# Shaping a nanobody against YqfC

The target is YqfC, a sporulation protein from Clostridiaceae, or possibly one domain of it. The site lies on its strands and adjoining loops, which offer nonpolar, polar and charged side chains.

Target sequence: MANKFDIPREAIEKIPKITIIGDEELTIENHGGILSFTDNEIRVKTCLGKMILKGRNFEIAYLSETTITVSGVFISFNLERRGDVDE

Starting nanobody: DVQLVESGGGLVNPGGSLRLSCAASGRRFRYRDFGWFRQAPGKEREFVVAIYFDGKTYDAVSLEGRFTISRDNAKNTVYLQINSLRPEDTAVYYCASRPINVEEPVSYPEDYDYWGQGTLVTVSS

A model of the two together, with the target as the first chain:
């Protein structure tokens, strides 16, 4: 069974979903909020930790309580997991 | 790049009210925080009130809620409503804009990268 003991799938902790289209568009679903946003760095809170995107000319194309889409030149992605090992 | 232009300053009587406007140009109004600061003659610039990109506000406690900020994302404009004006409110009022950063207080002027030229509010004594 995909769900244990009659727990609805929606009750499972929502894991962030990251979709990257080439190097110019990125979407994060199920984020916990934007921590910071500059032209070259975006920090997003998630249940797994902080997601850090580095790049150039970043613009928010879409933002809701759970979804962010960013355009610009994407260079790198880093996840700082809560209580995790060194990267 | 954001350009900020304040308007609405002038001479008012004590106890009066005034609404300042801050027109923003550029591509990044919707996803930025905005603040109002003021500088009286011979004093340091001080924080008045800010509005986050999501519409939440934060005001200086010492100003007793007399200053209300709002934003109109469709018009790219930020407003400052000043009520119960006092002579000590006489100052140049500045609109400023900063990137989103929840880890730094919105009251820190160092985090604001764009500033208007200011509009003078004079409260007669």
């Amino acid at each position: 069974m995909a769900n244990k003991f009659d727990i609805p799938r929606e009750a499972i902790e929502k894991i962030p979903k990251i979709t990257i289209i080439g190097d110019e568009e990125l979407t994060i679903e199920n984020h916990g909020g934007i921590l910071s946003f500059t032209d070259n760095e975006i920090r997003v809170k998630t249940c797994l930790g902080k997601m850090i995107l580095k790049g150039r000319n970043f613009e928010i194309a879409y933002l809701s309580e759970t979804t962010i889409t960013v355009s610009g030149v994407f260079i790198s992605f880093n996840l700082e997991r809560r209580g995790d090992v060194d990267e | 790049d954001v350009q900020l232009v304040e308007s609405g300053g002038g001479l008012v009587n004590p106890g009066g009210s005034l609404r300042l406007s801050c027109a923003a140009s550029g591509r990044r109004f919707r996803y930025r925080d905005f603040g109002w600061f003021r500088q009286a003659p011979g004093k340091e610039r001080e924080f008045v009130v800010a509005i986050y990109f999501d519409g939440k506000t934060y005001d200086a406690v010492s100003l007793e809620g007399r200053f209300t900020i709002s934003r109109d994302n469709a018009k790219n404009t930020v407003y400052l409503q000043i009520n119960s004006l006092r002579p000590e409110d006489t100052a140049v009022y500045y609109c400023a804009s900063r990137p989103i950063n929840v880890e730094e207080p919105v009251s820190y002027p160092e985090d604001y990268d764009y500033w208007g030229q200011g509009t003078l509010v004079t409260v007669s004594s």

Numbering is sequential along each chain, not an antibody scheme. All structures and binding effects here are computed rather than measured, and may be mistaken. Each step mutates the template, meaning the best design so far. Mutations are always in the binder, whose binding loops are CDR1, CDR2 and CDR3.

## CDR1 and CDR3 along the strands

Q: Would you expect Y31S to help this binder engage the target?

A: Yes, it is predicted to help. The starting design cannot be placed reliably on the target. With serine in this CDR1 position, the binder settles: S31 lies against target F37 and I60 and hydrogen-bonds to the I60 backbone. Tyrosine may be too bulky here. Y31S enters the template.

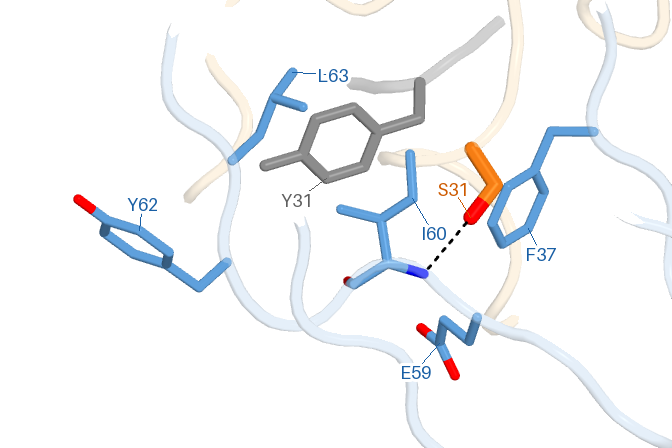
Y31S near target F37 and I60, with the old side chain gray, the new one orange and target residues blue. In every panel, a dashed line is a polar contact in that particular model; a bond that most other predictions lack is treated as absent in the text.

Q: What is your verdict on P99N in CDR3: a help, a hindrance, or neither?

A: A large help, by prediction. Proline only grazes target F37, whereas asparagine rests against target T38. A polar amide may suit that threonine, and removing proline may free the loop's backbone. The gain comes despite losing the salt bridge between binder R28 and target D39. P99N is carried forward.

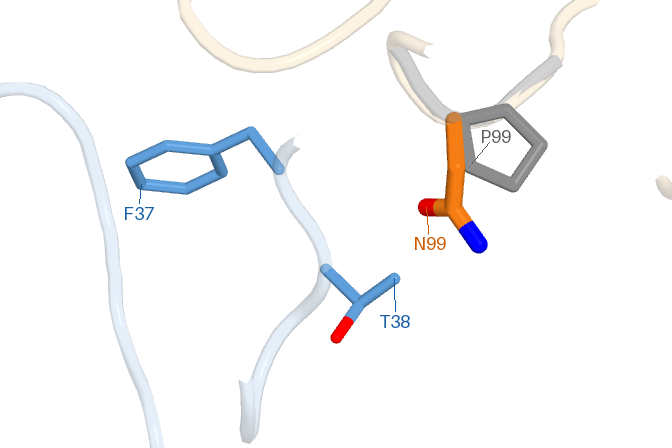
P99N beside target F37 and T38.

Q: If we make N101D in CDR3, do we lose affinity?

A: No, predicted affinity is kept. Both residues lean on target S36, and their similar shapes may matter more than the added charge. The template keeps N101.

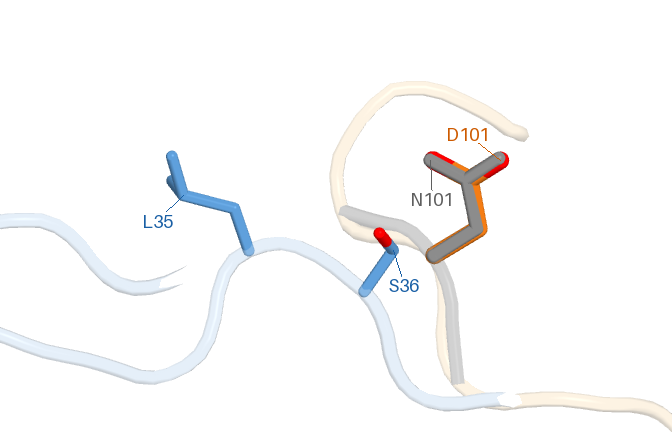
N101D beside target L35 and S36.

Q: Should I expect E103D to leave binding intact, or change it?

A: It should leave binding intact, the model suggests. Neither acid at this CDR3 position holds a lasting contact with the target. Binder R28 regains its salt bridge to target D39, without evident benefit. The template keeps E103.

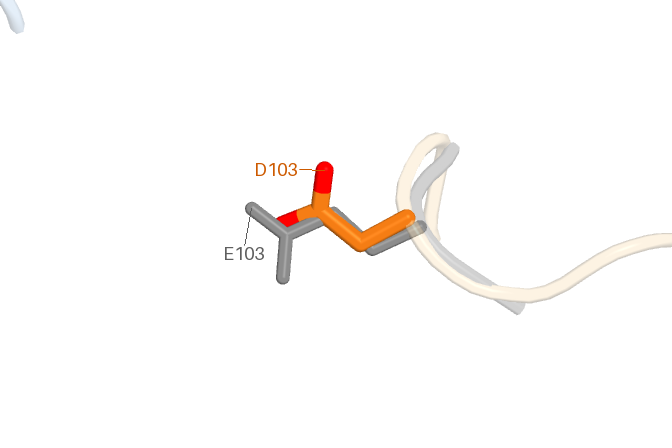
E103D, with no target residue close enough to draw.

## CDR2 and CDR1 around target I60 and L63

Q: Is the F53I variant worse at binding than the template?

A: Yes, it is predicted to be far worse. In CDR2, phenylalanine touches both target I34 and L63, while isoleucine reaches only L63. The broad ring seems to span a nonpolar patch that the smaller side chain cannot. F53 stays.

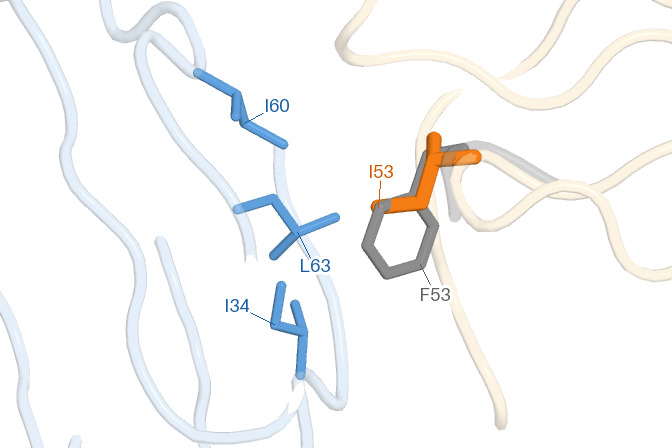
F53I among target I34, I60 and L63.

Q: Is this a worse binder after D54F than the template is?

A: Yes, it is computed to bind worse. This CDR2 aspartate just brushes target L63, and phenylalanine finds no stable partner. The ring may be left exposed, or the loop may need aspartate for its shape. D54 stays.

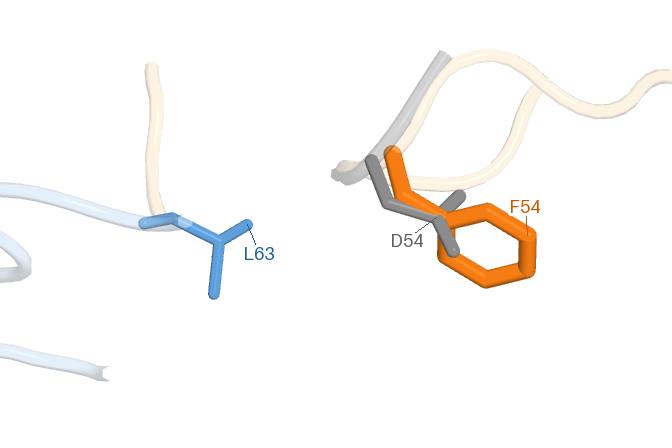
D54F near target L63.

Q: Would you expect R30V in CDR1 to help engagement?

A: No, it is predicted to hinder it. Arginine makes only glancing contact with target I60, while valine sits against it. That looks like a good nonpolar match, so the contacts do not explain the decline. R30 stays.

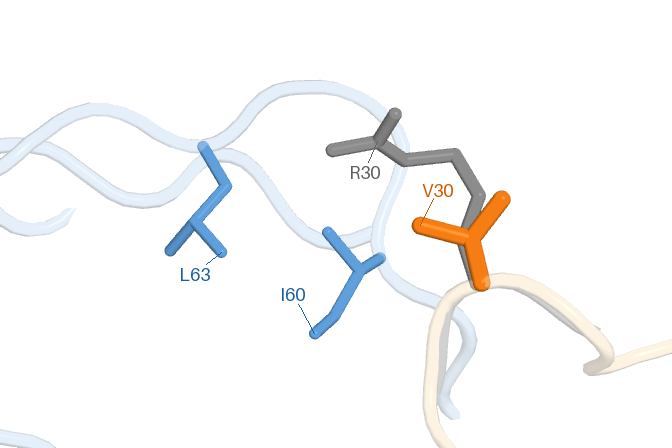
R30V near target I60 and L63.

Q: Is F53L a help, a hindrance, or neither for binding?

A: A large hindrance, in the model. Like isoleucine, leucine keeps target L63 but loses I34. Being hydrophobic is apparently not enough without the ring's reach. The template is unchanged.

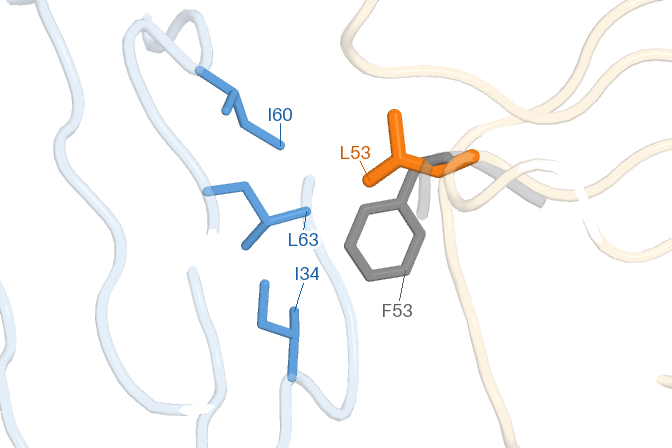
F53L among target I34, I60 and L63.

Q: If we make R27V, F53T and D54Y together, do we lose affinity?

A: Yes, predicted affinity falls sharply, and the binder has no dependable placement. The mutations remove the CDR1 arginine that pairs with target E59, the ring spanning target I34 and L63, and the aspartate near L63. Earlier steps make F53T a suspect, but the effects cannot be separated. None is kept.

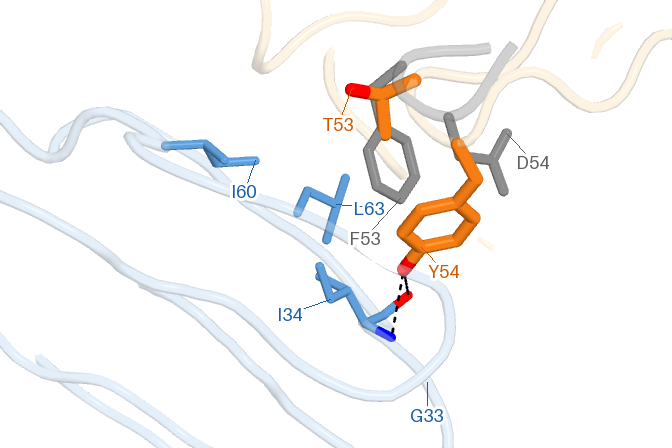
F53T and D54Y near target G33, I34, I60 and L63.

## CDR1 and CDR3 around target F37 and E59

Q: Should I expect R27S, R28I and N99E together to leave binding intact, or change it?

A: They change predicted binding, for the worse. Binder position 27 trades its salt bridge with target E59 for a hydrogen bond. Position 28 leaves target D39 and N57 for E59, and E99 still meets target T38. Removing positive charges and adding a negative one may be unfavorable near these target acids, though no single mutation can be blamed. The template stands.

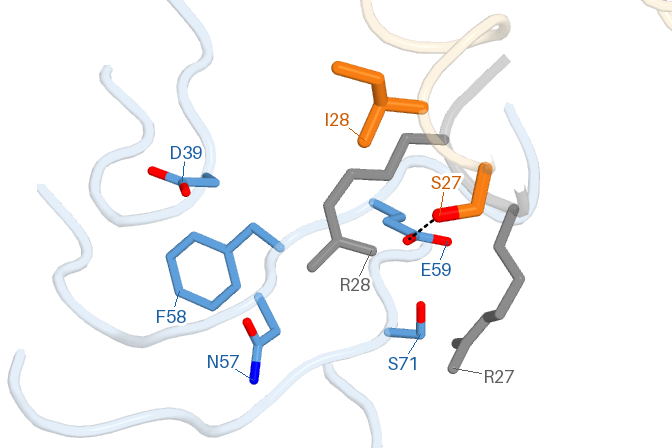
R27S and R28I near target D39, N57, F58 and E59.

Q: Is the I100M variant worse at binding than the template?

A: Yes, far worse by prediction. In CDR3, isoleucine lies against target F37, and their backbones share a hydrogen bond. Methionine keeps both interactions and also reaches target I34, L35 and S36, while binder E103 gains a salt bridge to target K50. However, binder S31 loses its hydrogen bond to the target I60 backbone. Methionine may disturb the neighboring loop, so touching more residues need not mean a better fit. I100M is dropped.

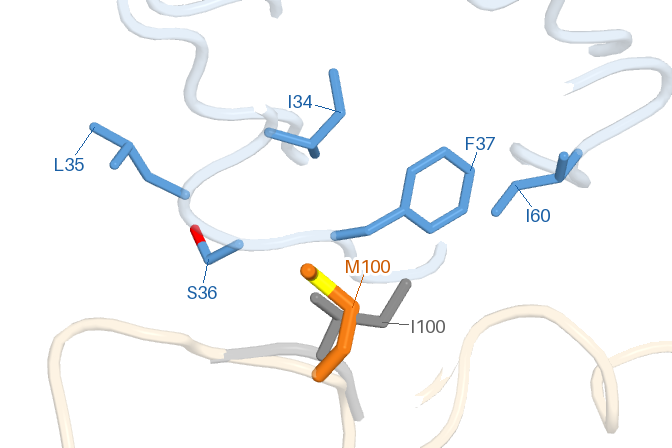
I100M beside target I34, L35, S36, F37 and I60.

Q: Does N99T make this a worse binder than the template?

A: Yes, it is expected to bind worse. Threonine still contacts target T38, and the bridge from binder R28 to target D39 returns, so the contacts offer no clear cause. Perhaps branched threonine, like proline, restricts the backbone more than asparagine does. N99 stays.

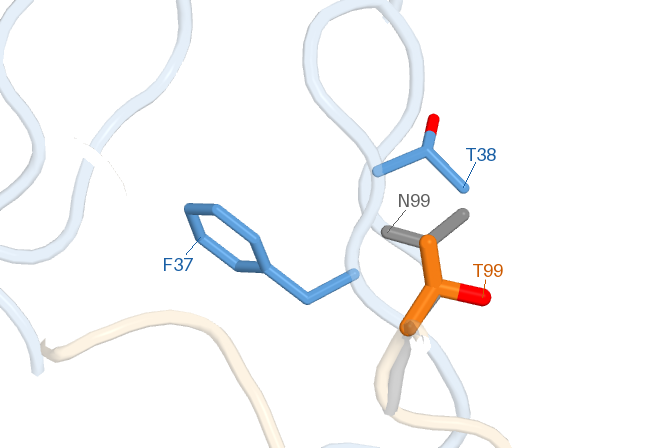
N99T beside target F37 and T38.

Q: Would you expect R28N, S31I and I100H together to help engagement?

A: Yes, they are predicted to help. N28 gives up arginine's contacts with target D39 and N57, instead resting on E59 and hydrogen-bonding to the backbone of F58 and I60. I31 loses serine's hydrogen bond but adds target I34 to its contacts with F37 and I60. H100 keeps the backbone pairing with target F37, shifts its side-chain contacts to I34 and S36, and hydrogen-bonds to the I34 backbone.

Elsewhere, binder R27 gains a salt bridge to target D39 and a hydrogen bond to the F58 backbone, and binder E103 pairs with target R43. Polar groups satisfying the target's backbone around a nonpolar center plausibly explain the gain, but the credit belongs to the set. All three enter the template.

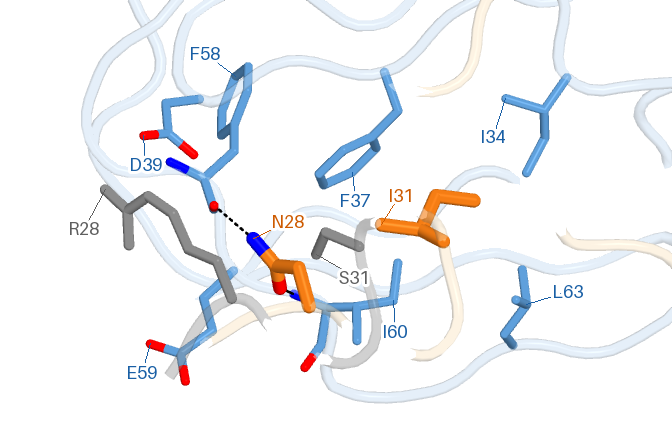
R28N and S31I among target I34, F37, D39, F58, E59 and I60.

Q: On this template, is N101D a help, a hindrance, or neither?

A: Neither, really, according to the prediction. Aspartate again sits against target S36 as asparagine does, and its charge brings no apparent advantage. N101 stays.

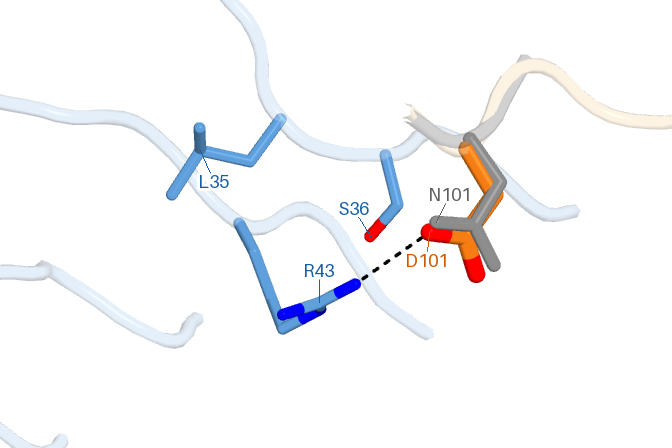
N101D near target L35, S36 and R43.

Q: If we make I31Y, do we lose affinity?

A: Yes, modelled affinity falls steeply. Isoleucine touches target I34, F37 and I60, but tyrosine retains only I60. Binder R27 also loses its bridge to target D39, and both R27 and N28 lose their hydrogen bonds to the target F58 backbone. The large ring probably pushes CDR1 out of place, which fits the first step. I31 stays.

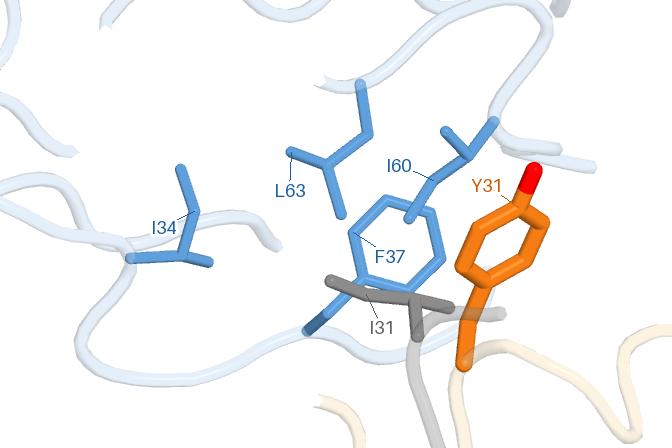
I31Y among target I34, F37, I60 and L63.

## CDR3 and CDR2 across the site

Q: Should I expect N101D, Y108E and D111N together to leave binding intact, or change it?

A: They make predicted binding far worse, and no reliable complex emerges. In the template, N101 touches target S36, while Y108 and D111 have no persistent target contact. Since N101D alone is neutral, the other mutations or the combination are the likely cause, perhaps by upsetting the shape of CDR3. None is kept.

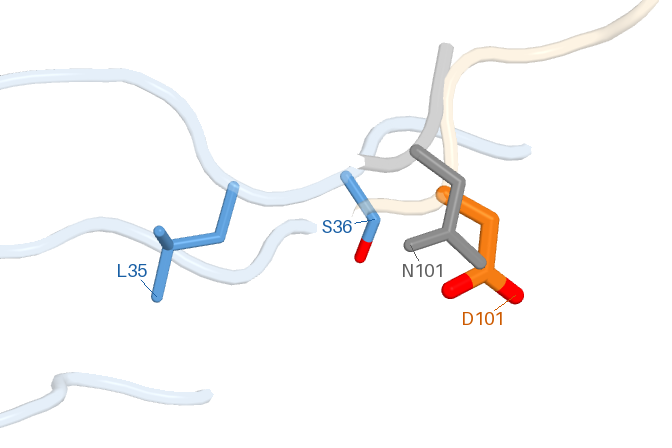
N101D near target L35 and S36, with the variant laid onto the template's pose.

Q: Is the F53V variant worse at binding than the template?

A: Yes, the prediction is far worse. Valine touches target L63 but not I34, and the binder adopts a different pose. As with isoleucine and leucine, an aliphatic side chain seems unable to replace the ring. F53 stays.

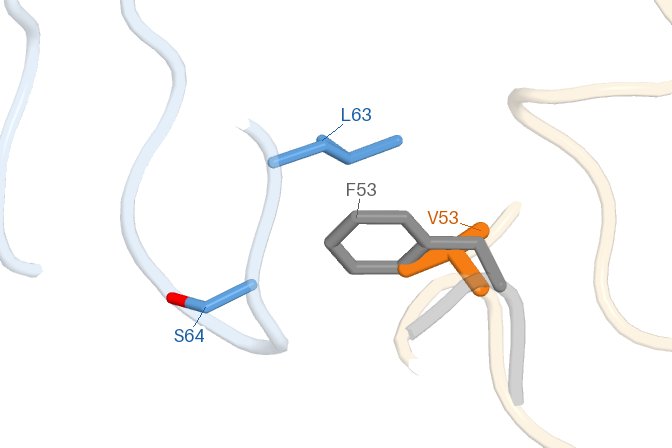
F53V near target L63 and S64, with the old binder laid onto the new pose.

## The whole interface

The best design carries R28N, Y31I, P99N and I100H relative to the start. It is predicted to bind far better, with a confidently modelled interface.

Final sequence: DVQLVESGGGLVNPGGSLRLSCAASGRNFRIRDFGWFRQAPGKEREFVVAIYFDGKTYDAVSLEGRFTISRDNAKNTVYLQINSLRPEDTAVYYCASRNHNVEEPVSYPEDYDYWGQGTLVTVSS

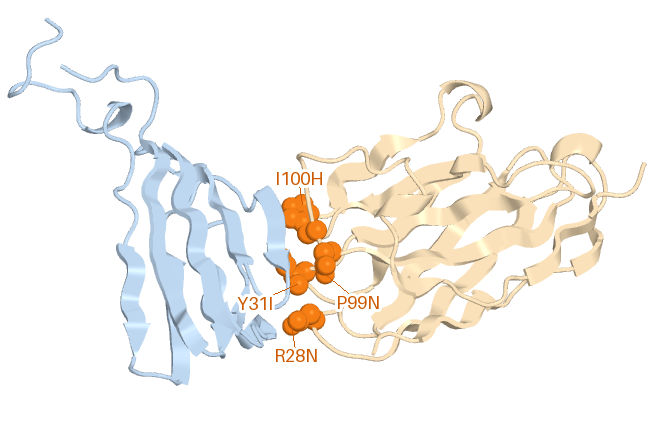
The final complex, with the target pale blue, the binder pale orange and side chains that differ from the start as orange spheres.

The predictions favor covering the target's nonpolar I34, F37, I60 and L63 with well-fitted side chains. That means phenylalanine at binder position 53 and a compact residue at 31, isoleucine in the best design. Binder R30 also lies against target L63.

Along the target strand, they favor asparagine at binder position 99 against T38, and either asparagine or aspartate at 101 against S36. Binder H100 and V102 pair backbone to backbone with target F37 and L35. Around this center, binder N28 and H100 hydrogen-bond to the target's backbone, R27 pairs with target D39 and E59, and E103 with target R43 and K50, though these contributions are not isolated.

The predictions disfavor smaller aliphatic residues at binder position 53, tyrosine at 31, proline or threonine at 99, methionine at 100, valine at 30 and phenylalanine at 54. They also suggest caution with CDR3 residues that make no target contact, since these may support the ones that do.